# Tuning a nanobody against a DUF3846 domain protein

The target is a DUF3846 domain-containing protein from Lachnospiraceae.

Target sequence (possibly a single domain): MVKTIKITTGNQISIVELLDWSLKEKAKAIGAEYLEVVRTKRMYDFFGDMVVMLIDDSGFAENKPVNPVASYFYGVDEHGGIIAGDILLGMERSPYNFPLKHPEAVKRLLMERFPSLWEV

Starting nanobody, numbered sequentially rather than by an antibody scheme: QVQLQESGGGLEQPGGSLRLSCATSGVTSSIYAIGWYRQAPGKQRELVATFITKIKINYADFVEGRFTISRDNAKNTVYLQMNGLRPEDTAVYYCHASGISLDQIILVDYWGQGTQVTVSS

Predicted structure:
Amino acid sequence: MVKTIKITTGNQISIVELLDWSLKEKAKAIGAEYLEVVRTKRMYDFFGDMVVMLIDDSGFAENKPVNPVASYFYGVDEHGGIIAGDILLGMERSPYNFPLKHPEAVKRLLMERFPSLWEV
Amino acid sequence: QVQLQESGGGLEQPGGSLRLSCATSGVTSSIYAIGWYRQAPGKQRELVATFITKIKINYADFVEGRFTISRDNAKNTVYLQMNGLRPEDTAVYYCHASGISLDQIILVDYWGQGTQVTVSS
């Protein structure tokens, strides 16, 4: 069992448990067939570490709802692009990615920095 | 704040043409979709055409190839070219934009005041 953070298109943040860190289990957690790893300067500046988003690479093409938090970290104000669908947070050491080291601390950071954002 | 200003509405005959314009101003950097809705009296507002990001364009089925959405990024303006106008196209046409509020990280909608299009029967 591994733990990480899921952020939904409805601004819900949760710690989720996966059976393992396989592509199948990560994709299942967000209802995707294929994943893409997204990392941006905004994410690095915010987290101070190589935190990445794992996204549905077909979410936009399949007209999934816009994910406001993911789109913010993606940089929608810089390039107009958005992220669609639910996402996972992970760590990256290229070419590999891993679950978050401290999902409880990352969740606390996000909730403290955006105290009015999250839905139950 | 985003402001949307429509223009180009008016009276036309069936089969005629109009071009609607939507000028955008204010803080537009987080807008990811912009387009047109319409509302006839006593009916619900309905999508006509929209750009999503830079490349995806959606048209309502009733458009049937008669309307074309386009944009001029240098002028911050989105257009709706309306050809083959019919009496059932009579409505108030609204410019609409979808964005993400960067300070609250929530979805926001922006609406113009509307422009009347009237197609005589």

All structures and binding changes here are predictions from a computational model, not experimental observations.

## Candidate 1: p.Tyr32Leu/p.Ile106Leu

The nanobody's Tyr32, in CDR1, rests against target Val66 and Ile82, while Ile106 in CDR3 only grazes target Asn11 and Pro68.

The result is a large predicted loss, and the parent sequence stays. The model cannot place this candidate reliably, so there are no new contacts to inspect. Leucine may be a poor substitute for the broad aromatic ring, although the change at 106 could also contribute.

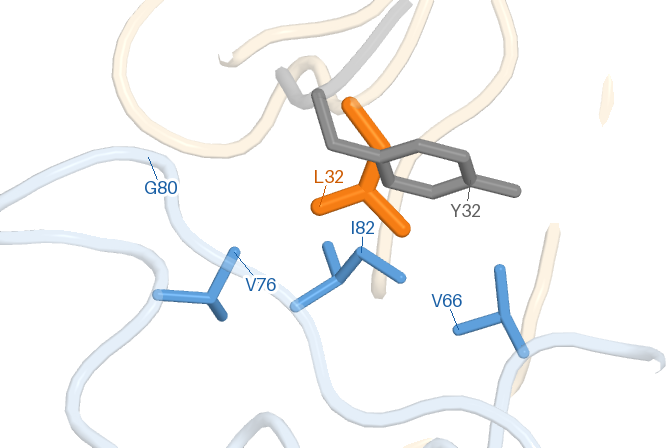
Position 32 in p.Tyr32Leu near target Val66 and Ile82, with the old side chain gray, the new one orange and target residues blue. Here and below, any dashes link polar atoms that lie close in one sampled model; the discussion ignores those that don't recur across predictions.

## Candidate 2: p.Ile100Leu/p.Gln104Met

Both changes fall in CDR3, where Ile100 touches target Val76 and Gln104 brushes target Leu117.

The calculation shows essentially no difference, so the parent is kept. Leu100 reaches target Pro68, Ser71 and Tyr72 as well as Val76, and Met104 remains peripheral. Touching more residues does not automatically improve predicted binding.

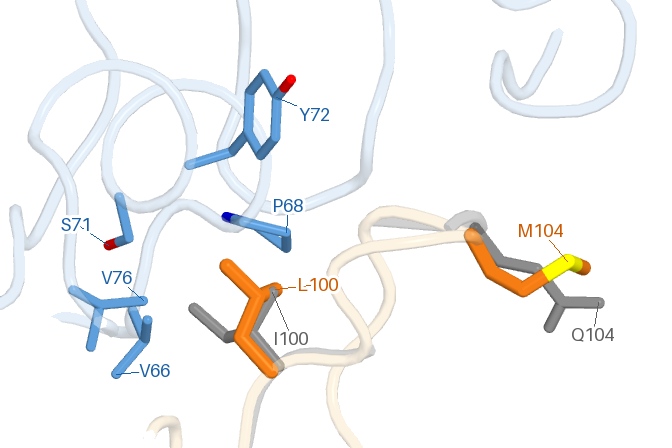
The p.Ile100Leu/p.Gln104Met changes with target Pro68, Ser71, Tyr72 and Val76.

## Candidate 3: p.Thr53Ser/p.Ile106Thr

Thr53 in CDR2 leans on target Phe60. Ile106 makes only its glancing contact with target Asn11 and Pro68.

This pair is favored by the calculation and becomes the parent sequence. Ser53 keeps Phe60 and hydrogen-bonds to the backbone of target Gly80 and Ile82, and the nanobody's Ile55 now meets Phe60 too. Thr106 has no persistent contact. Dropping a methyl group may let the hydroxyl at 53 approach the target loop, but the two changes are not tested separately.

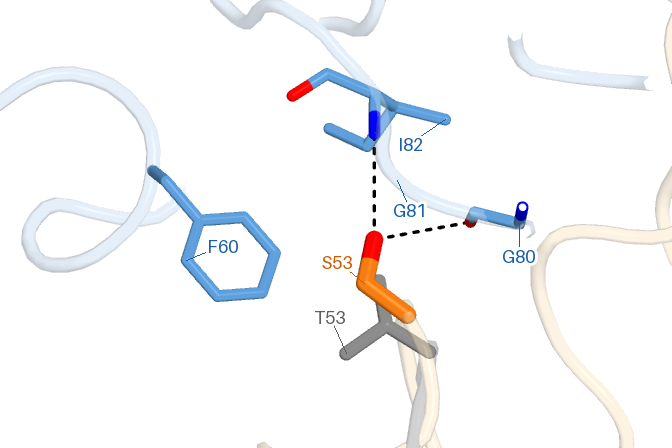
The p.Thr53Ser change beside target Phe60, Gly80, Gly81 and Ile82.

## Candidate 4: p.Tyr32Ala/p.Ile55Val

Both side chains shrink: Tyr32, which covers target Val66 and Ile82, and Ile55 in CDR2, which touches target Phe60.

The calculation strongly disfavors the pair, and neither is kept. No dependable binding arrangement emerges. Removing hydrophobic bulk from two patches is a plausible cause, and the resemblance to candidate 1 casts suspicion on losing the ring at 32.

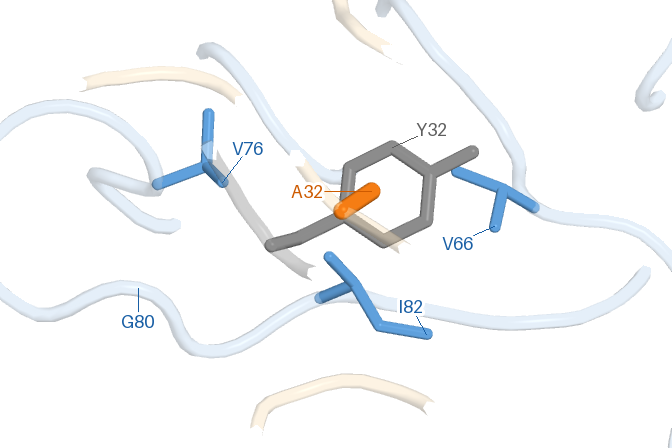
The p.Tyr32Ala change near target Val66, Val76, Gly80 and Ile82.

## Candidate 5: p.Lys56Ala/p.Gln104Tyr

Lys56 in CDR2 lies along target Phe60 and hydrogen-bonds to the Phe60 and Ala61 backbone and to Asn63. Gln104 just reaches target Leu117.

A large predicted loss follows, leaving the parent in place. Ala56 still touches Phe60 but cannot make lysine's hydrogen bonds. The nanobody's Ile55 also loses Phe60, while its Lys54 settles against target His79. Since Tyr104 stays marginal, the missing lysine is the likelier explanation.

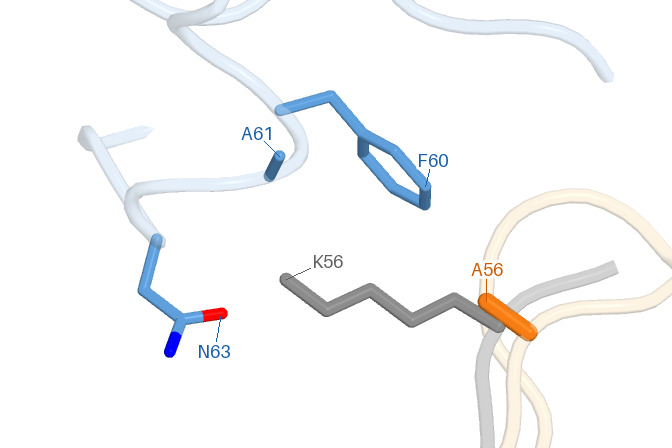
The p.Lys56Ala change with target Phe60, Ala61 and Asn63.

## Candidate 6: p.Ile52Val/p.Ser53Arg

These CDR2 neighbors both contact target Phe60, and Ser53 also bonds to the backbone of target Gly80 and Ile82.

The candidate is heavily disfavored by the calculation and is dropped. Val52 retains Phe60, whereas Arg53 touches only Gly80, without the hydrogen bonds. Arginine is probably too long for this spot, though the smaller residue at 52 may add to the cost.

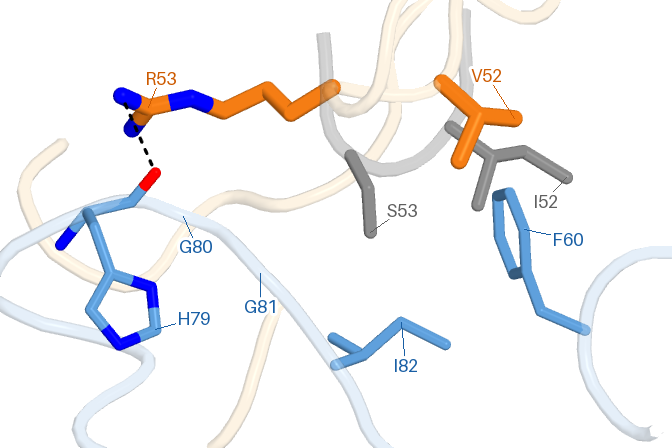
The p.Ile52Val/p.Ser53Arg changes near target Phe60, His79, Gly80 and Ile82.

## Candidate 7: p.Ser29Arg/p.Ser53Thr

Ser29 in CDR1 sits against target Asp77. The second change restores the original threonine where Ser53 touches target Phe60 and bonds to the Gly80 and Ile82 backbone.

Predicted binding is about level, and the parent remains. Arg29 only skims Val76 and Asp77, forming no salt bridge. Thr53 contacts Phe60 and Gly80 without serine's hydrogen bonds. Either those bonds matter less than candidate 3 suggests, or the arginine offsets their loss.

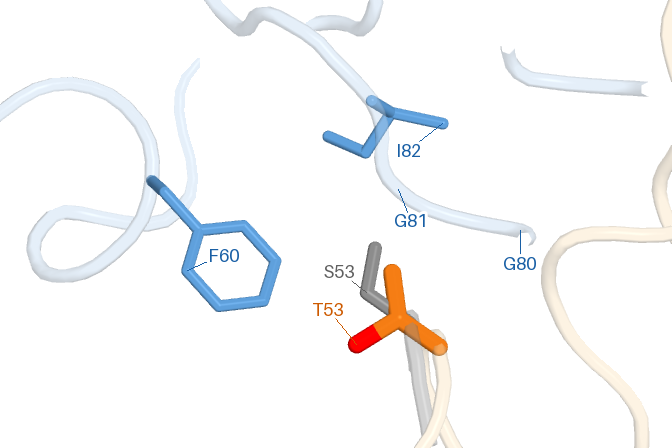
The p.Ser53Thr change beside target Phe60, Gly80, Gly81 and Ile82.

## Candidate 8: p.Ser29Tyr/p.Lys54Asn/p.Leu102His

Each CDR receives a change. Ser29 and Leu102 both touch target Asp77, and Lys54 lightly contacts target His79.

Together they give a large predicted loss and are discarded. The model finds no trustworthy placement, so contacts cannot explain the result. Altering both neighbors of Asp77 at once might be disruptive, but no single change can be blamed.

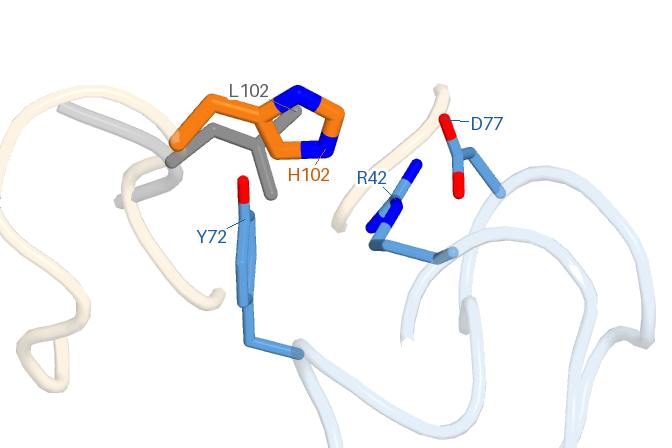
The p.Leu102His change near target Arg42, Tyr72 and Asp77.

## Candidate 9: p.Lys54Arg/p.Gln104Arg/p.Ile105Pro

Lys54 and Gln104 are at the fringe, by target His79 and Leu117 respectively. Ile105 in CDR3 nestles among target Pro68, Val69, Tyr72, Phe114 and Leu117, with its backbone bonded to Asn11.

The trio yields a predicted gain, and all three enter the parent sequence. Arg54 lies against His79 and hydrogen-bonds to its backbone. Arg104 makes main-chain hydrogen bonds with target Ser116. Pro105 keeps Pro68, Val69 and Phe114, while its backbone bonds to Asn11 and Ser116. Proline may hold the loop in a shape that suits these bonds, although the credit cannot be divided.

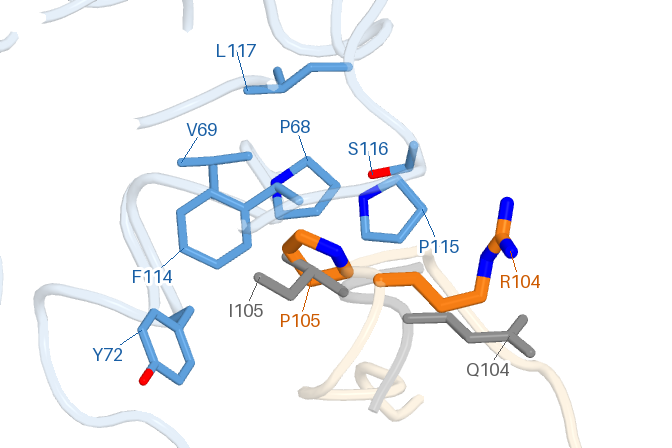
The p.Gln104Arg/p.Ile105Pro changes with target Pro68, Val69, Phe114 and Ser116.

## Candidate 10: p.Tyr32Phe/p.Thr106Ser

Tyr32, against target Val66 and Ile82, gives up its hydroxyl. Thr106, now faintly touching target Asn11, Pro68 and Ser116, gives up a methyl.

The calculation disfavors this version, so the parent stands. Phe32 keeps both hydrophobic partners, and Ser106 grazes Pro68 and Leu117. These contacts offer no clear explanation. The loss is milder than in the leucine and alanine candidates, consistent with the ring doing part of tyrosine's job.

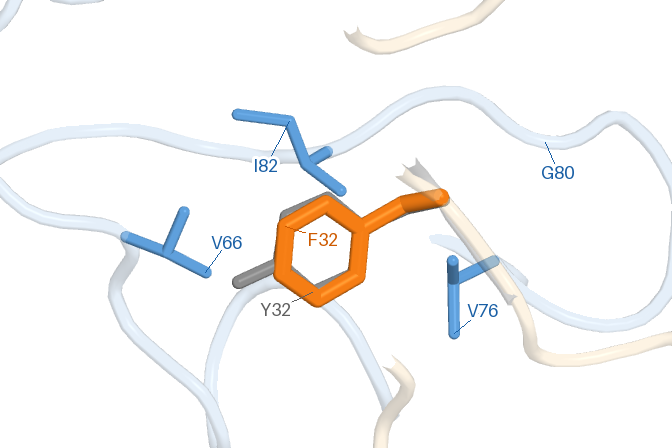
The p.Tyr32Phe change near target Val66, Val76, Gly80 and Ile82.

## Candidate 11: p.Ser29Lys/p.Leu102Tyr

Ser29 adjoins target Asp77, and Leu102 in the current parent touches both Tyr72 and Asp77.

The outcome is a predicted loss, and neither change is adopted. Lys29 contacts Asp77 without a salt bridge. Tyr102 keeps leucine's partners and adds hydrogen bonds to the Asp77 side chain and backbone. Those bonds may not repay the cost of taking polar groups out of water, but the contacts alone do not account for the loss.

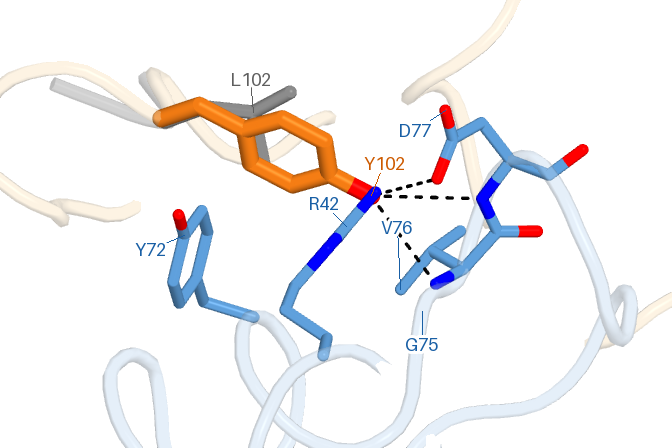
The p.Leu102Tyr change with target Tyr72, Val76 and Asp77.

## Candidate 12: p.Ile100Leu/p.Leu102Val/p.Pro105Leu

Within CDR3, Ile100 touches target Pro68 and Val76, and Leu102 touches Tyr72 and Asp77. Pro105 meets target Pro68, Val69 and Phe114, with backbone bonds to Asn11 and Ser116.

This set is disfavored by the calculation and is not carried forward. Leu100 again adds Ser71 and Tyr72, and Val102 keeps the same partners. Leu105 contacts Val69, Tyr72, Phe114 and Leu117, but loses Pro68 and the backbone bonds. Because Leu100 appeared harmless in candidate 2, position 105 is a reasonable suspect, though Val102 is not cleared.

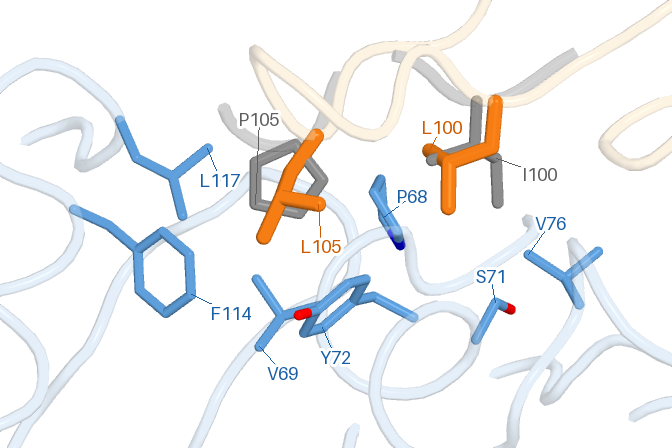
The p.Ile100Leu and p.Pro105Leu changes among target Pro68, Val69, Tyr72, Val76 and Phe114.

## Candidate 13: p.Ser101Asp/p.Leu107Ile

Ser101 in CDR3 has no lasting contact with the target, while Leu107 rests on target Val66 and Pro68.

Here the calculation returns a predicted gain, and both changes join the parent sequence. Asp101 still makes no regular contact, and Ile107 has the same partners as leucine. The contacts therefore leave the gain unexplained, with loop shape or overall charge as possibilities.

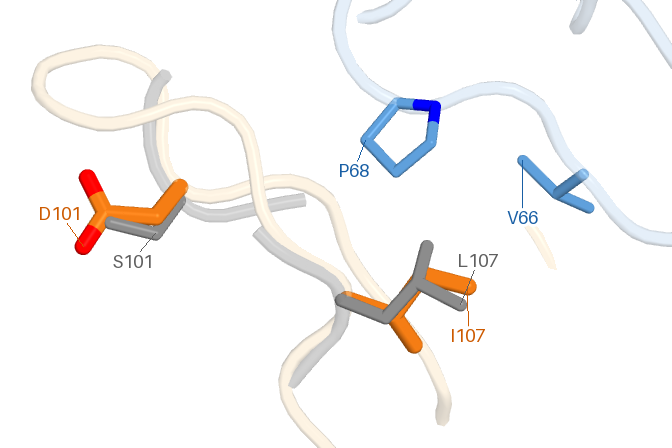
The p.Ser101Asp/p.Leu107Ile changes with target Val66 and Pro68.

## Candidate 14: p.Leu102Arg/p.Asp103Tyr

Leu102 lies against target Asp77, and its CDR3 neighbor Asp103 brushes target Arg113 and Phe114.

The predicted loss is large, so the parent is retained. Arg102 forms a salt bridge with Asp77 but comes close to target Arg42, and Tyr103 only grazes Phe114. Elsewhere, the nanobody's Ile100 gains target Ser71, while Ser53 loses its bond to Gly80. Repulsion from Arg42 may outweigh the salt bridge, and removing a negative charge near Arg113 could also hurt.

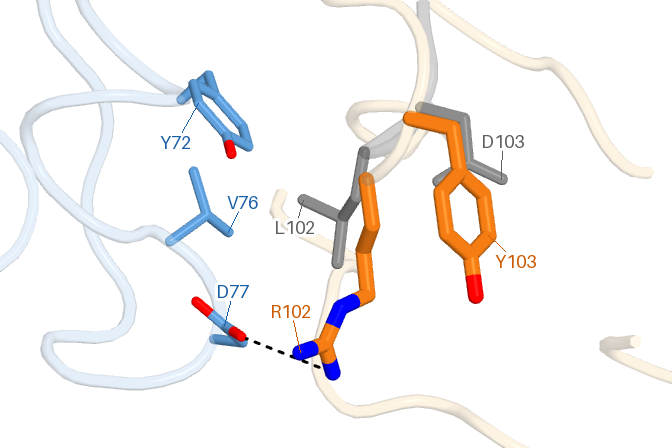
The p.Leu102Arg/p.Asp103Tyr changes near target Tyr72, Val76 and Asp77.

## Candidate 15: p.Lys56Arg/p.Leu102Ile

Lys56 contacts target Phe60 and hydrogen-bonds to Asn63 and the Phe60 and Ala61 backbone. Leu102 touches target Asp77.

These conservative changes are disfavored by the calculation, and the parent stays. Arg56 preserves the Phe60 and Asn63 interactions but misses Ala61, while Ile102 touches Tyr72 and Asp77. Lysine's compact amino group may fit this site better than arginine's flat tip, although the branching at 102 could matter too.

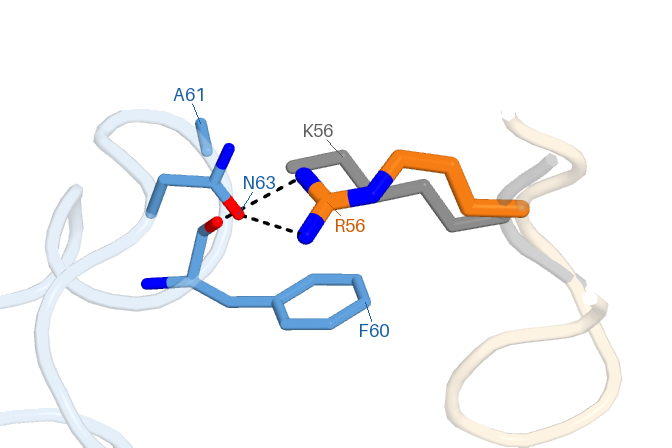
The p.Lys56Arg change with target Phe60, Ala61 and Asn63.

## The best design and what the target wants

The best design is candidate 13, which shows a large predicted gain over the start and a confidently modelled interface. It carries p.Thr53Ser/p.Lys54Arg/p.Ser101Asp/p.Gln104Arg/p.Ile105Pro/p.Ile106Thr/p.Leu107Ile.

Final sequence: QVQLQESGGGLEQPGGSLRLSCATSGVTSSIYAIGWYRQAPGKQRELVATFISRIKINYADFVEGRFTISRDNAKNTVYLQMNGLRPEDTAVYYCHASGIDLDRPTIVDYWGQGTQVTVSS

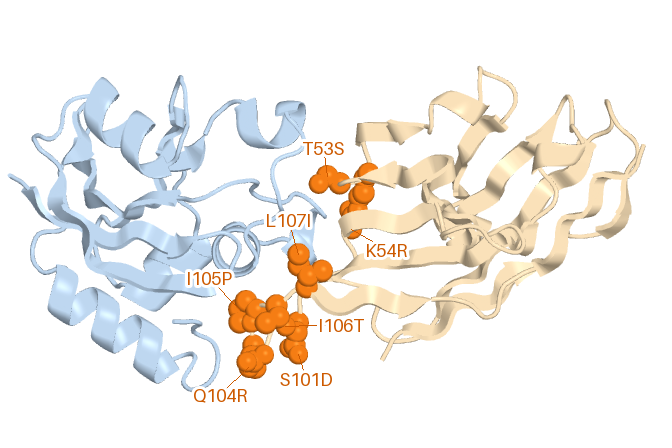
The final complex, with the target pale blue, the nanobody pale orange and side chains that differ from the start as orange spheres.

Every candidate combines changes, so preferences at individual positions are inferences. Around target Phe60, the predictions favor hydrophobic Ile52 and Ile55, a small hydroxyl-bearing residue at 53, and Lys56 to bond with the target's backbone and Asn63. Over target Val66 and Ile82, they favor keeping Tyr32.

In CDR3, they favor aliphatic residues at 100, 102 and 107, facing target Pro68 and Val76, Asp77, and Val66 and Pro68 respectively. Pro105 suits the hydrophobic patch of target Pro68, Val69, Tyr72, Phe114 and Leu117 and bonds through its backbone to Asn11, with Arg104 reaching the Ser116 backbone. Arg54, Asp101 and Thr106 are retained but are not among the final model's main contacts.

The predictions argue against removing the ring at 32, putting a long side chain at 53, or replacing Lys56. They also favor leaving Leu102 alone: every candidate that changes it shows a predicted loss, even those that add hydrogen bonds or a salt bridge to target Asp77.